The target was the anti-sigma F factor antagonist from Bacillota.

Target sequence: MATEYQVENRTLYVRLDGELDHHLAERVRHKCDVILKSYPIRDIEFDFKNTGFMDSSGVGMILGRYKQLKPLGGTVSVVNVNDVVKRIVHMAGLHKIINER

Starting nanobody, numbered sequentially along its chain: EVQLVESGGGLVQPGGSLTLSCAASGFSVRIKSGAWYRQAPGKKRELVAGISPGGSTKYMDSVKGRFTISRDNAKNSVYLQMNSLRAEDTAVYYCATELPDYDDDDDSDDKITLWGQGTLVTVSS

Structure prediction before any mutation:
Amino acid sequence: MATEYQVENRTLYVRLDGELDHHLAERVRHKCDVILKSYPIRDIEFDFKNTGFMDSSGVGMILGRYKQLKPLGGTVSVVNVNDVVKRIVHMAGLHKIINER
Amino acid sequence: EVQLVESGGGLVQPGGSLTLSCAASGFSVRIKSGAWYRQAPGKKRELVAGISPGGSTKYMDSVKGRFTISRDNAKNSVYLQMNSLRAEDTAVYYCATELPDYDDDDDSDDKITLWGQGTLVTVSS
């Protein structure tokens, strides 16, 4: 199954598929970079419905998107996180800079 | 700015007809597959009709025989002909298309979908 990207208004929606490890994080980072060059994106939402775990590469990828969007007044959000991912978000301090829904 | 531009919405009486148009704005990317979705207030966005790059079509059951999706590759456009309109067809209609992947060394099946802003269709006496 593949990661899905949707652009609507100025929001990029990313539906992750599988564990957000070094390989997936690099692919998502690269795709986000390409999309942001082509479209005026302000906000990114990562959907963890099909993602039950992430490592430090995933944390770094999300943090990178926050830093990329902050100068534009934009936000990063995560949705559909399970308890494992939620703990990782909180232990990494991401909850202080991103939105959880 | 790069976006899909829907047009052709409006107020129409029951039994009337409208043609919705969808064209890509601000980029030279060819529309691969096309789809029309609709969203009534308080409802989830639902697929109305789809068309493949090869021209194969599909429709939700309630619009079969009344709506026709088509494409014009020369104009990089997708259309929805809506006939025999009913009050239940009232919604904001959105065009969606699959974008090509600009990353040439990506071996994944990742899809990039672009959504339009929507055009309102109101069917009322």
């Amino acid at each position: 199954m593949a990661t899905e990207y949707q652009v609507e208004n100025r929001t990029l929606y990313v539906r992750l598929d599988g564990e957000l490890d070094h390989h997936l994080a690099e692919r998502v980072r690269h795709k986000c970079d390409v999309i942001l060059k082509s479209y005026p994106i302000r906000d990114i939402e990562f959907d963890f419905k099909n993602t039950g775990f992430m490592d430090s590469s995933g944390v770094g990828m999300i943090l990178g998107r926050y830093k990329q969007l902050k100068p534009l007044g934009g936000t990063v959000s995560v949705v559909n996180v399970n308890d494992v991912v939620k703990r990782i978000v909180h232990m990494a301090g991401l909850h202080k800079i991103i939105n959880e829904r | 700015e790069v976006q899909l531009v829907e047009s052709g919405g409006g107020l129409v009486q029951p039994g009337g007809s409208l043609t919705l148009s969808c064209a890509a704005s601000g980029f030279s990317v060819r529309i691969k597959s096309g789809a029309w979705y609709r969203q009534a207030p308080g409802k989830k966005r639902e697929l109305v009709a789809g068309i493949s790059p090869g021209g194969s079509t599909k429709y939700m059951d309630s619009v079969k025989g009344r709506f026709t999706i088509s494409r014009d590759n020369a104009k990089n456009s997708v259309y929805l002909q809506m006939n025999s309109l009913r009050a239940e067809d009232t919604a904001v209609y959105y065009c969606a298309t699959e974008l090509p992947d600009y990353d040439d060394d990506d071996d994944s099946d990742d899809k990039i979908t672009l959504w339009g802003q929507g055009t309102l269709v109101t069917v009322s006496s």

All structures and binding outcomes here were predicted, and none was measured experimentally.

## Design 1: S108K

S108K was predicted to be unfavorable for binding. The binder's S108, in the CDR3 loop, had rested against target R27, whereas the lysine variant could not be placed reliably on the target. Repulsion between lysine and arginine was a plausible cause. The starting design was retained.

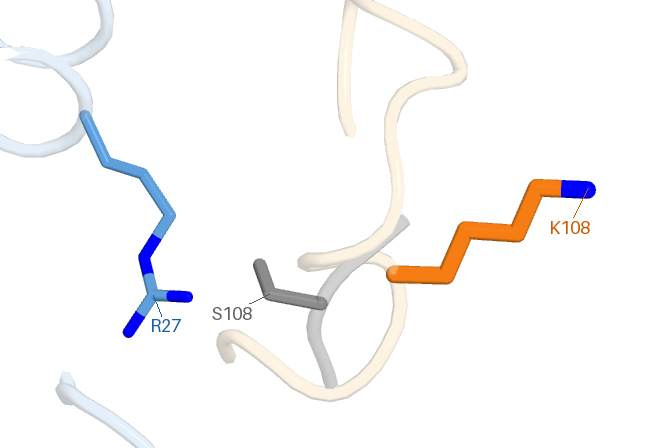
S108K beside target R27, with the old side chain in gray, the new one in orange and the target in blue. The close-ups each come from a single predicted structure, whose polar contacts are dashed; some don't hold up in repeat predictions, and the text doesn't count them.

## Design 2: D101F

Computationally, the binder carrying D101F bound far more favorably than the starting design. The aspartate had formed a salt bridge with target K31. Phenylalanine instead settled against the target's strand residue Y5 and helix residues K31 and I35, suggesting that covering this largely nonpolar patch mattered more than pairing charges. Binder S108 also gained a hydrogen bond to K31, and binder I112 reached target Y39. D101F was carried forward.

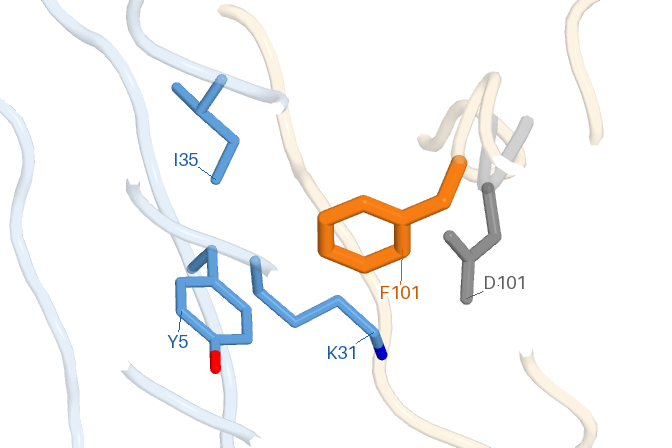
D101F with target Y5, K31 and I35.

## Design 3: Y102R/D106N

Predicted binding was impaired under Y102R/D106N. In CDR3, Y102 had leaned on target S38 and D106 had formed a salt bridge with target K31, but neither new residue held a lasting contact. Either loss could have mattered, as could making the loop less negative near a basic helix. Both replacements were dropped.

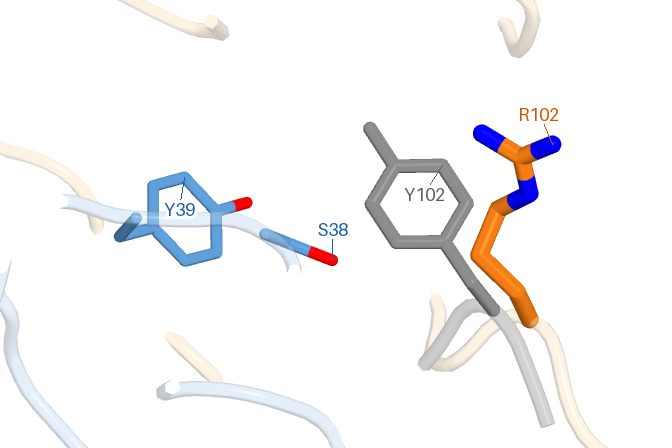
Y102R with target S38 and Y39.

## Design 4: D103G

D103G was modelled as roughly affinity-neutral. Glycine gave up the aspartate's hydrogen bond to target H30 and its packing against H30 and V34. The binder's neighboring D104 took up a hydrogen bond to H30, which may have compensated. The best design so far kept D103.

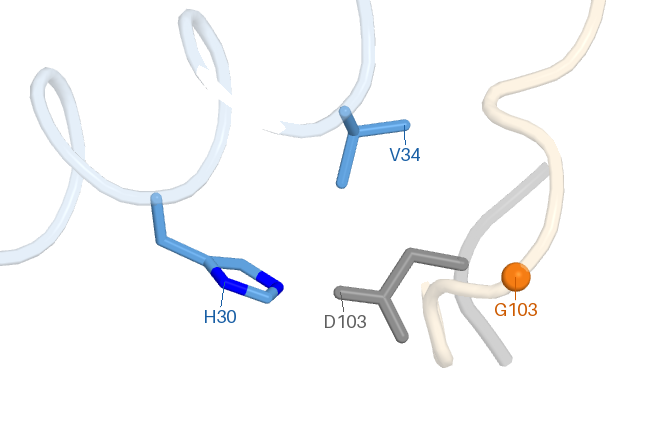
D103G with target H30 and V34.

## Design 5: D103N/D106T/D110A

For D103N/D106T/D110A, the prediction was unfavorable. Binder D110 had formed salt bridges with target R27 and K31, hydrogen-bonded to the T3 backbone and lain against T3 and Y5; alanine only grazed K31. N103 and T106 lost their predecessors' hold on the target helix, and binder S108 lost its hydrogen bond to K31. Weaker charge complementarity was a likely cause, though no single replacement could be blamed. None was kept.

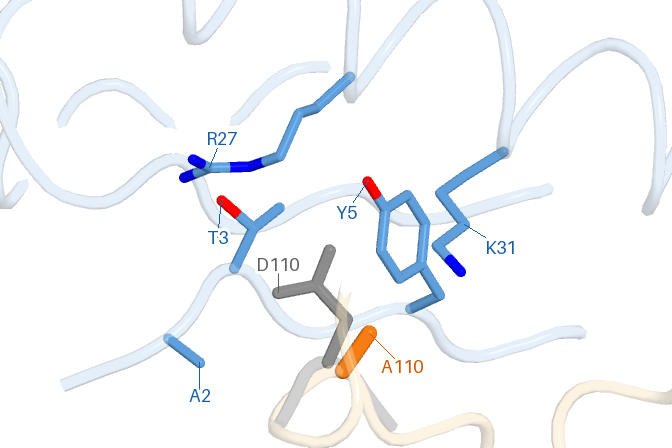
D110A with target A2, T3, Y5, R27 and K31.

## Design 6: D109F

In the computation, the D109F binder bound far less favorably than the best design so far. D109 had only brushed target A2, and phenylalanine found no stable partner, so the contacts did not explain a loss this large. The aspartate stayed.

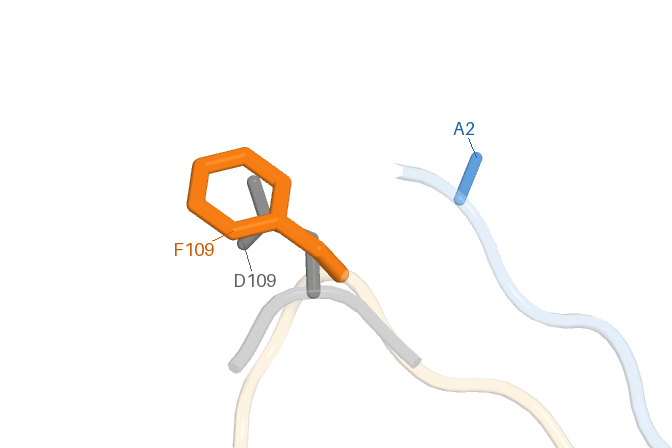
D109F with target A2.

## Design 7: F101L

Under F101L, modelled binding improved. Leucine met the same target residues as phenylalanine: Y5, K31 and I35. Nearby, binder D110 gained packing against target K31 and lost it against T3. An aromatic ring thus appeared unnecessary at this patch, although the contacts gave no clear reason for leucine's advantage. F101L was carried forward.

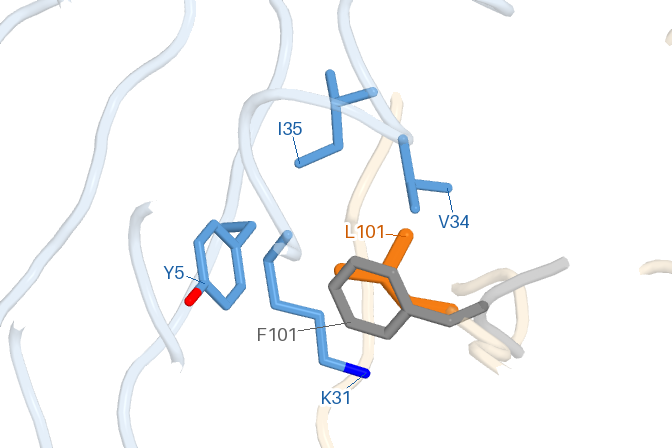
F101L with target Y5, K31, V34 and I35.

## Design 8: D103F/S108Q

D103F/S108Q was predicted to be strongly affinity-reducing. In the best design so far, D103 only skimmed target H30, K31 and V34, and S108 lightly touched target R27 and K31. Neither larger side chain made a persistent contact. Losing such faint contacts hardly accounted for the drop, and the added bulk may have disturbed the loop. The pair was discarded.

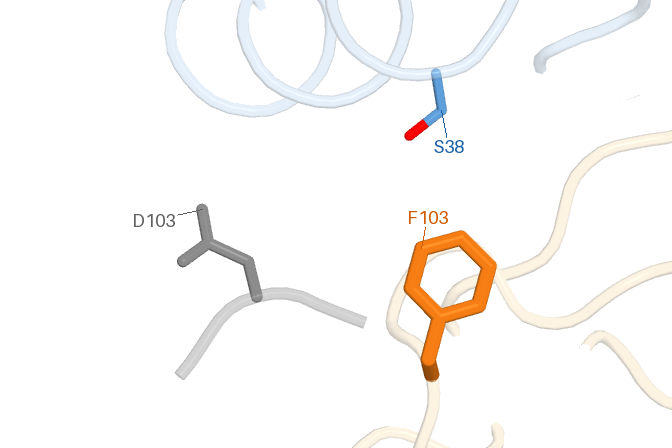
D103F with target S38, the old binder superimposed on the new pose.

## Design 9: L99D/D106T/L114I

The computed effect of L99D/D106T/L114I was unfavorable. Aspartate lost the packing of binder L99 against target Y39, and framework V2 lost a backbone hydrogen bond to target S38. Binder position 106 was disengaged both before and after, while I114 preserved leucine's contacts with target V7 and Y39. Placing a charge beside the Y39 ring was a reasonable suspect, but it was not tested alone. The set was not adopted.

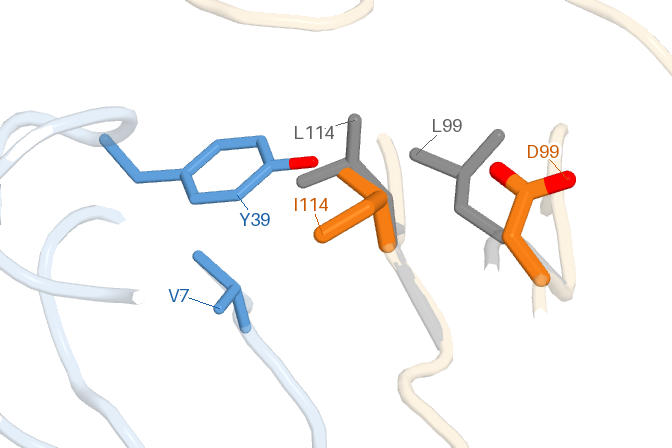
L114I and L99D with target V7 and Y39.

## Design 10: D103A

Computationally, the binder carrying D103A bound less favorably than the best design so far. Alanine lacked the aspartate's glancing contacts with the target helix, and binder L101 and D110 both came away from target Y5. Since glycine had been tolerated in an earlier background, a shift in the loop seemed a likelier explanation than a strict need for aspartate. D103 remained.

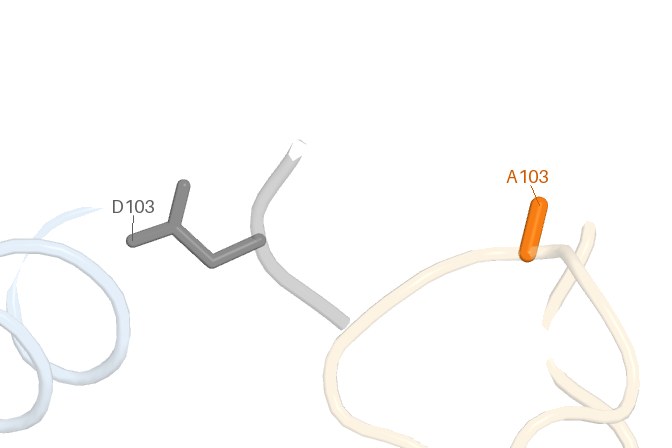
D103A, with the old binder superimposed on the new pose and no target residue near enough to draw.

## Design 11: I112W

Predicted binding was severely impaired under I112W. The binder's I112 had nestled among target Y5, V7, I35 and Y39, in a hydrophobic site between strand and helix. Tryptophan retained only I35, probably because its broad double ring could not fit the same space. It was rejected.

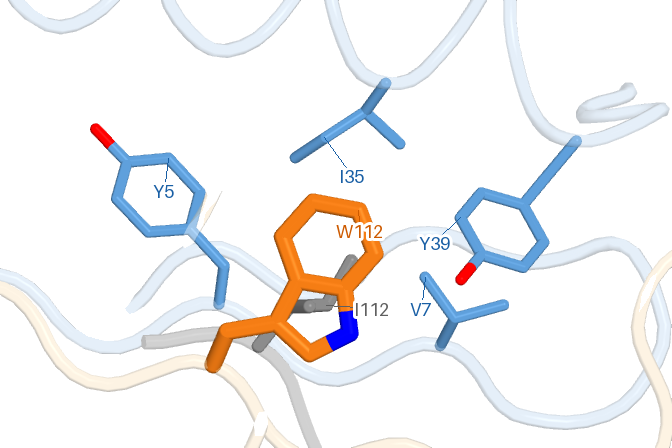
I112W with target Y5, V7, I35 and Y39.

## Design 12: L99W/D110L

L99W/D110L was modelled as sharply affinity-reducing. Binder L99 had lain against target Y39, while D110 had touched target Y5 and K31 and formed a salt bridge with R27. The variant gave no trustworthy bound arrangement, so its contacts could not be read. Crowding near Y39 and the loss of a polar partner for R27 were both possible causes. Neither replacement was kept.

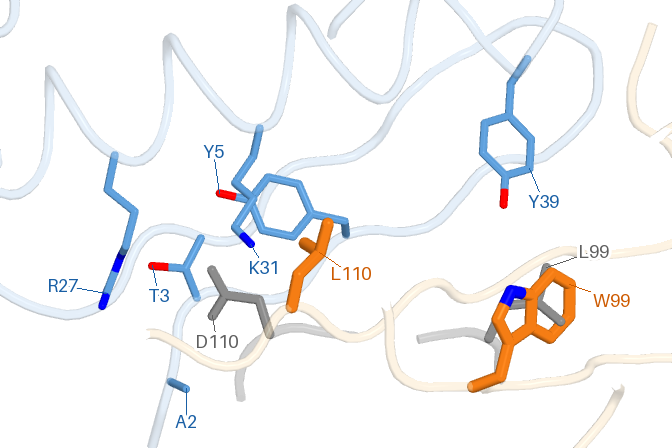
D110L and L99W laid onto the earlier design's pose, with target A2, T3, Y5, R27, K31 and Y39.

## Design 13: I112L/T113I

For I112L/T113I, the prediction was favorable. L112 kept target Y5 and Y39 but gave up V7 and I35. I113, like threonine, lay against target Q6 and made backbone hydrogen bonds with Y5 and V7. Binder K111 gained a backbone hydrogen bond to target T3, and D110 shifted its packing from target K31 to T3.

The longer pairing between CDR3 and the target strand may have supplied the benefit, and isoleucine generally suits a strand well, but the replacements were not tested separately. Both were carried forward.

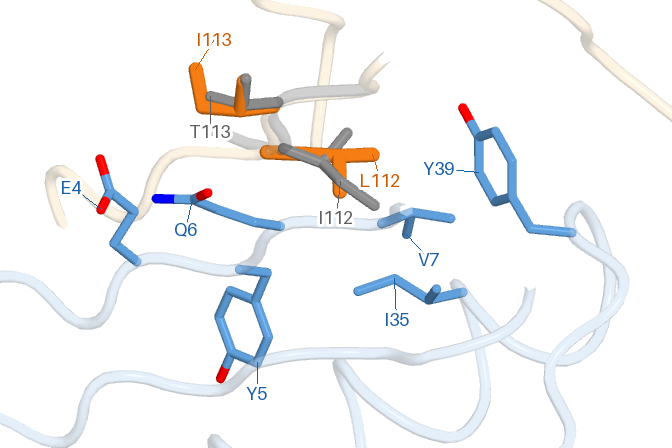
I112L and T113I with target E4, Y5, Q6, V7, I35 and Y39.

## Design 14: L101F/S108D

The L101F/S108D binder was computed to bind comparably to the best design so far. Phenylalanine covered target Y5, K31 and I35, as leucine had. D108 stayed against target R27 and exchanged serine's hydrogen bond to K31 for a salt bridge. Exposed salt bridges often add little, though the replacements might also have offset each other. The pair was not retained.

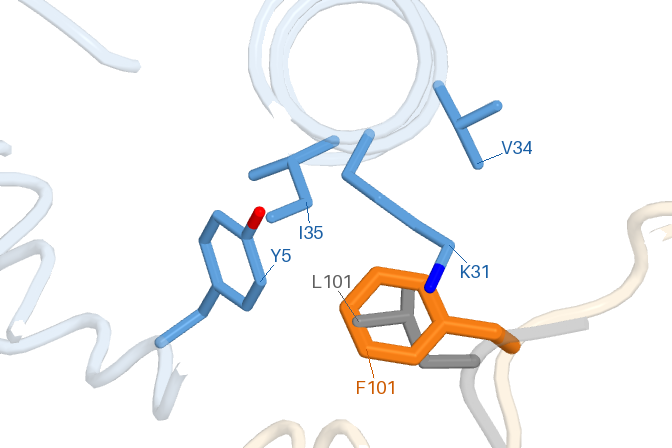
L101F with target Y5, K31, V34 and I35.

## Design 15: L99V/L101F/Y102D

Modelled binding improved under L99V/L101F/Y102D. The shorter V99 only just reached target Y39, and F101 kept leucine's partners, target Y5, K31 and I35. Y102 had by then no lasting contact, while D102 brushed target V34 and S38. These small changes did not explain the gain or single out a replacement, although extra negative charge may have suited the basic helix. All three were carried forward.

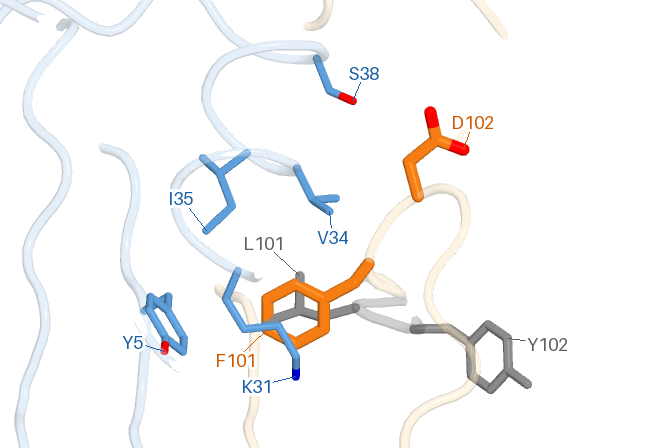
L101F and Y102D with target Y5, K31, V34, I35 and S38.

## Design 16: D110N/L112F

D110N/L112F was predicted to be about affinity-neutral. N110 replaced the salt bridge to target R27 with a hydrogen bond, kept Y5, and left T3 for K31. F112 added target V7 to leucine's contacts. Binder D109 picked up a salt bridge to R27 and a backbone hydrogen bond to T3, apparently covering for D110. Binder K111 also reached target E4, while D106 lost its salt bridge to K31. Gains and losses seemed to cancel, and the pair was not adopted.

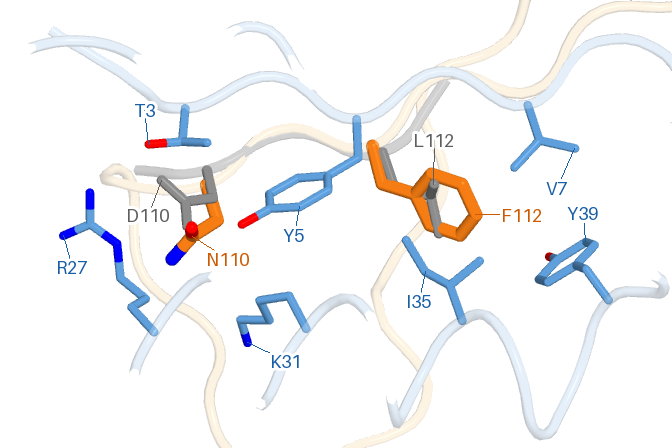
D110N and L112F with target T3, Y5, V7, R27, K31, I35 and Y39.

## What the predictions favored

The best design overall was design 15, carrying L99V/D101F/Y102D/I112L/T113I relative to the start. It was predicted to bind far better than the starting nanobody, with a confidently modelled interface.

Final sequence: EVQLVESGGGLVQPGGSLTLSCAASGFSVRIKSGAWYRQAPGKKRELVAGISPGGSTKYMDSVKGRFTISRDNAKNSVYLQMNSLRAEDTAVYYCATEVPFDDDDDDSDDKLILWGQGTLVTVSS

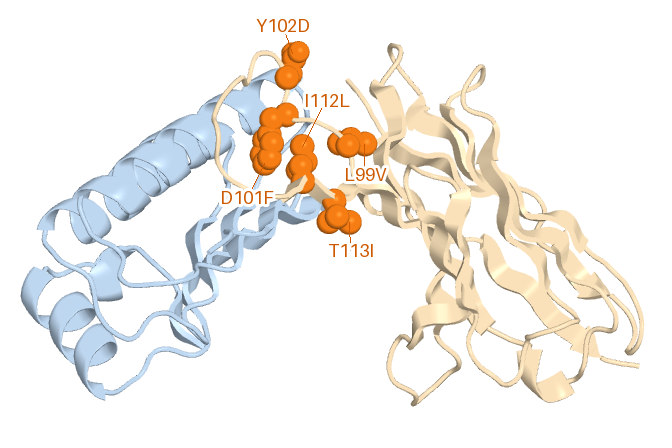
The final complex, with the target in pale blue, the binder in pale orange and side chains that differ from the start as orange spheres.

The predictions favored a CDR3 that paired with the target's strand, using the backbone of binder K111, I113 and framework W115 to meet target T3, Y5 and V7. Binder L114 lay against target V7 and Y39, while framework E1, V2 and R45 met target P40, Y39 and E8, respectively.

Binder position 101 called for a hydrophobic side chain, phenylalanine or leucine, against target Y5, K31 and I35. Position 112 suited a moderately sized hydrophobic residue, with leucine alongside I113 preferred and phenylalanine tolerated alongside N110. Target R27 and K31 favored acidic partners, supplied by binder D110 and D106; asparagine at 110 was tolerated in a design where D109 took over the salt bridge.

The predictions argued against tryptophan at binder position 112, lysine at 108, phenylalanine at 109 and alanine at 103. They also disfavored combinations that stripped several acidic residues from the loop, made 110 nonpolar, enlarged 103 and 108, or put aspartate or tryptophan at 99. Even loop residues with little target contact could not be assumed safe to replace.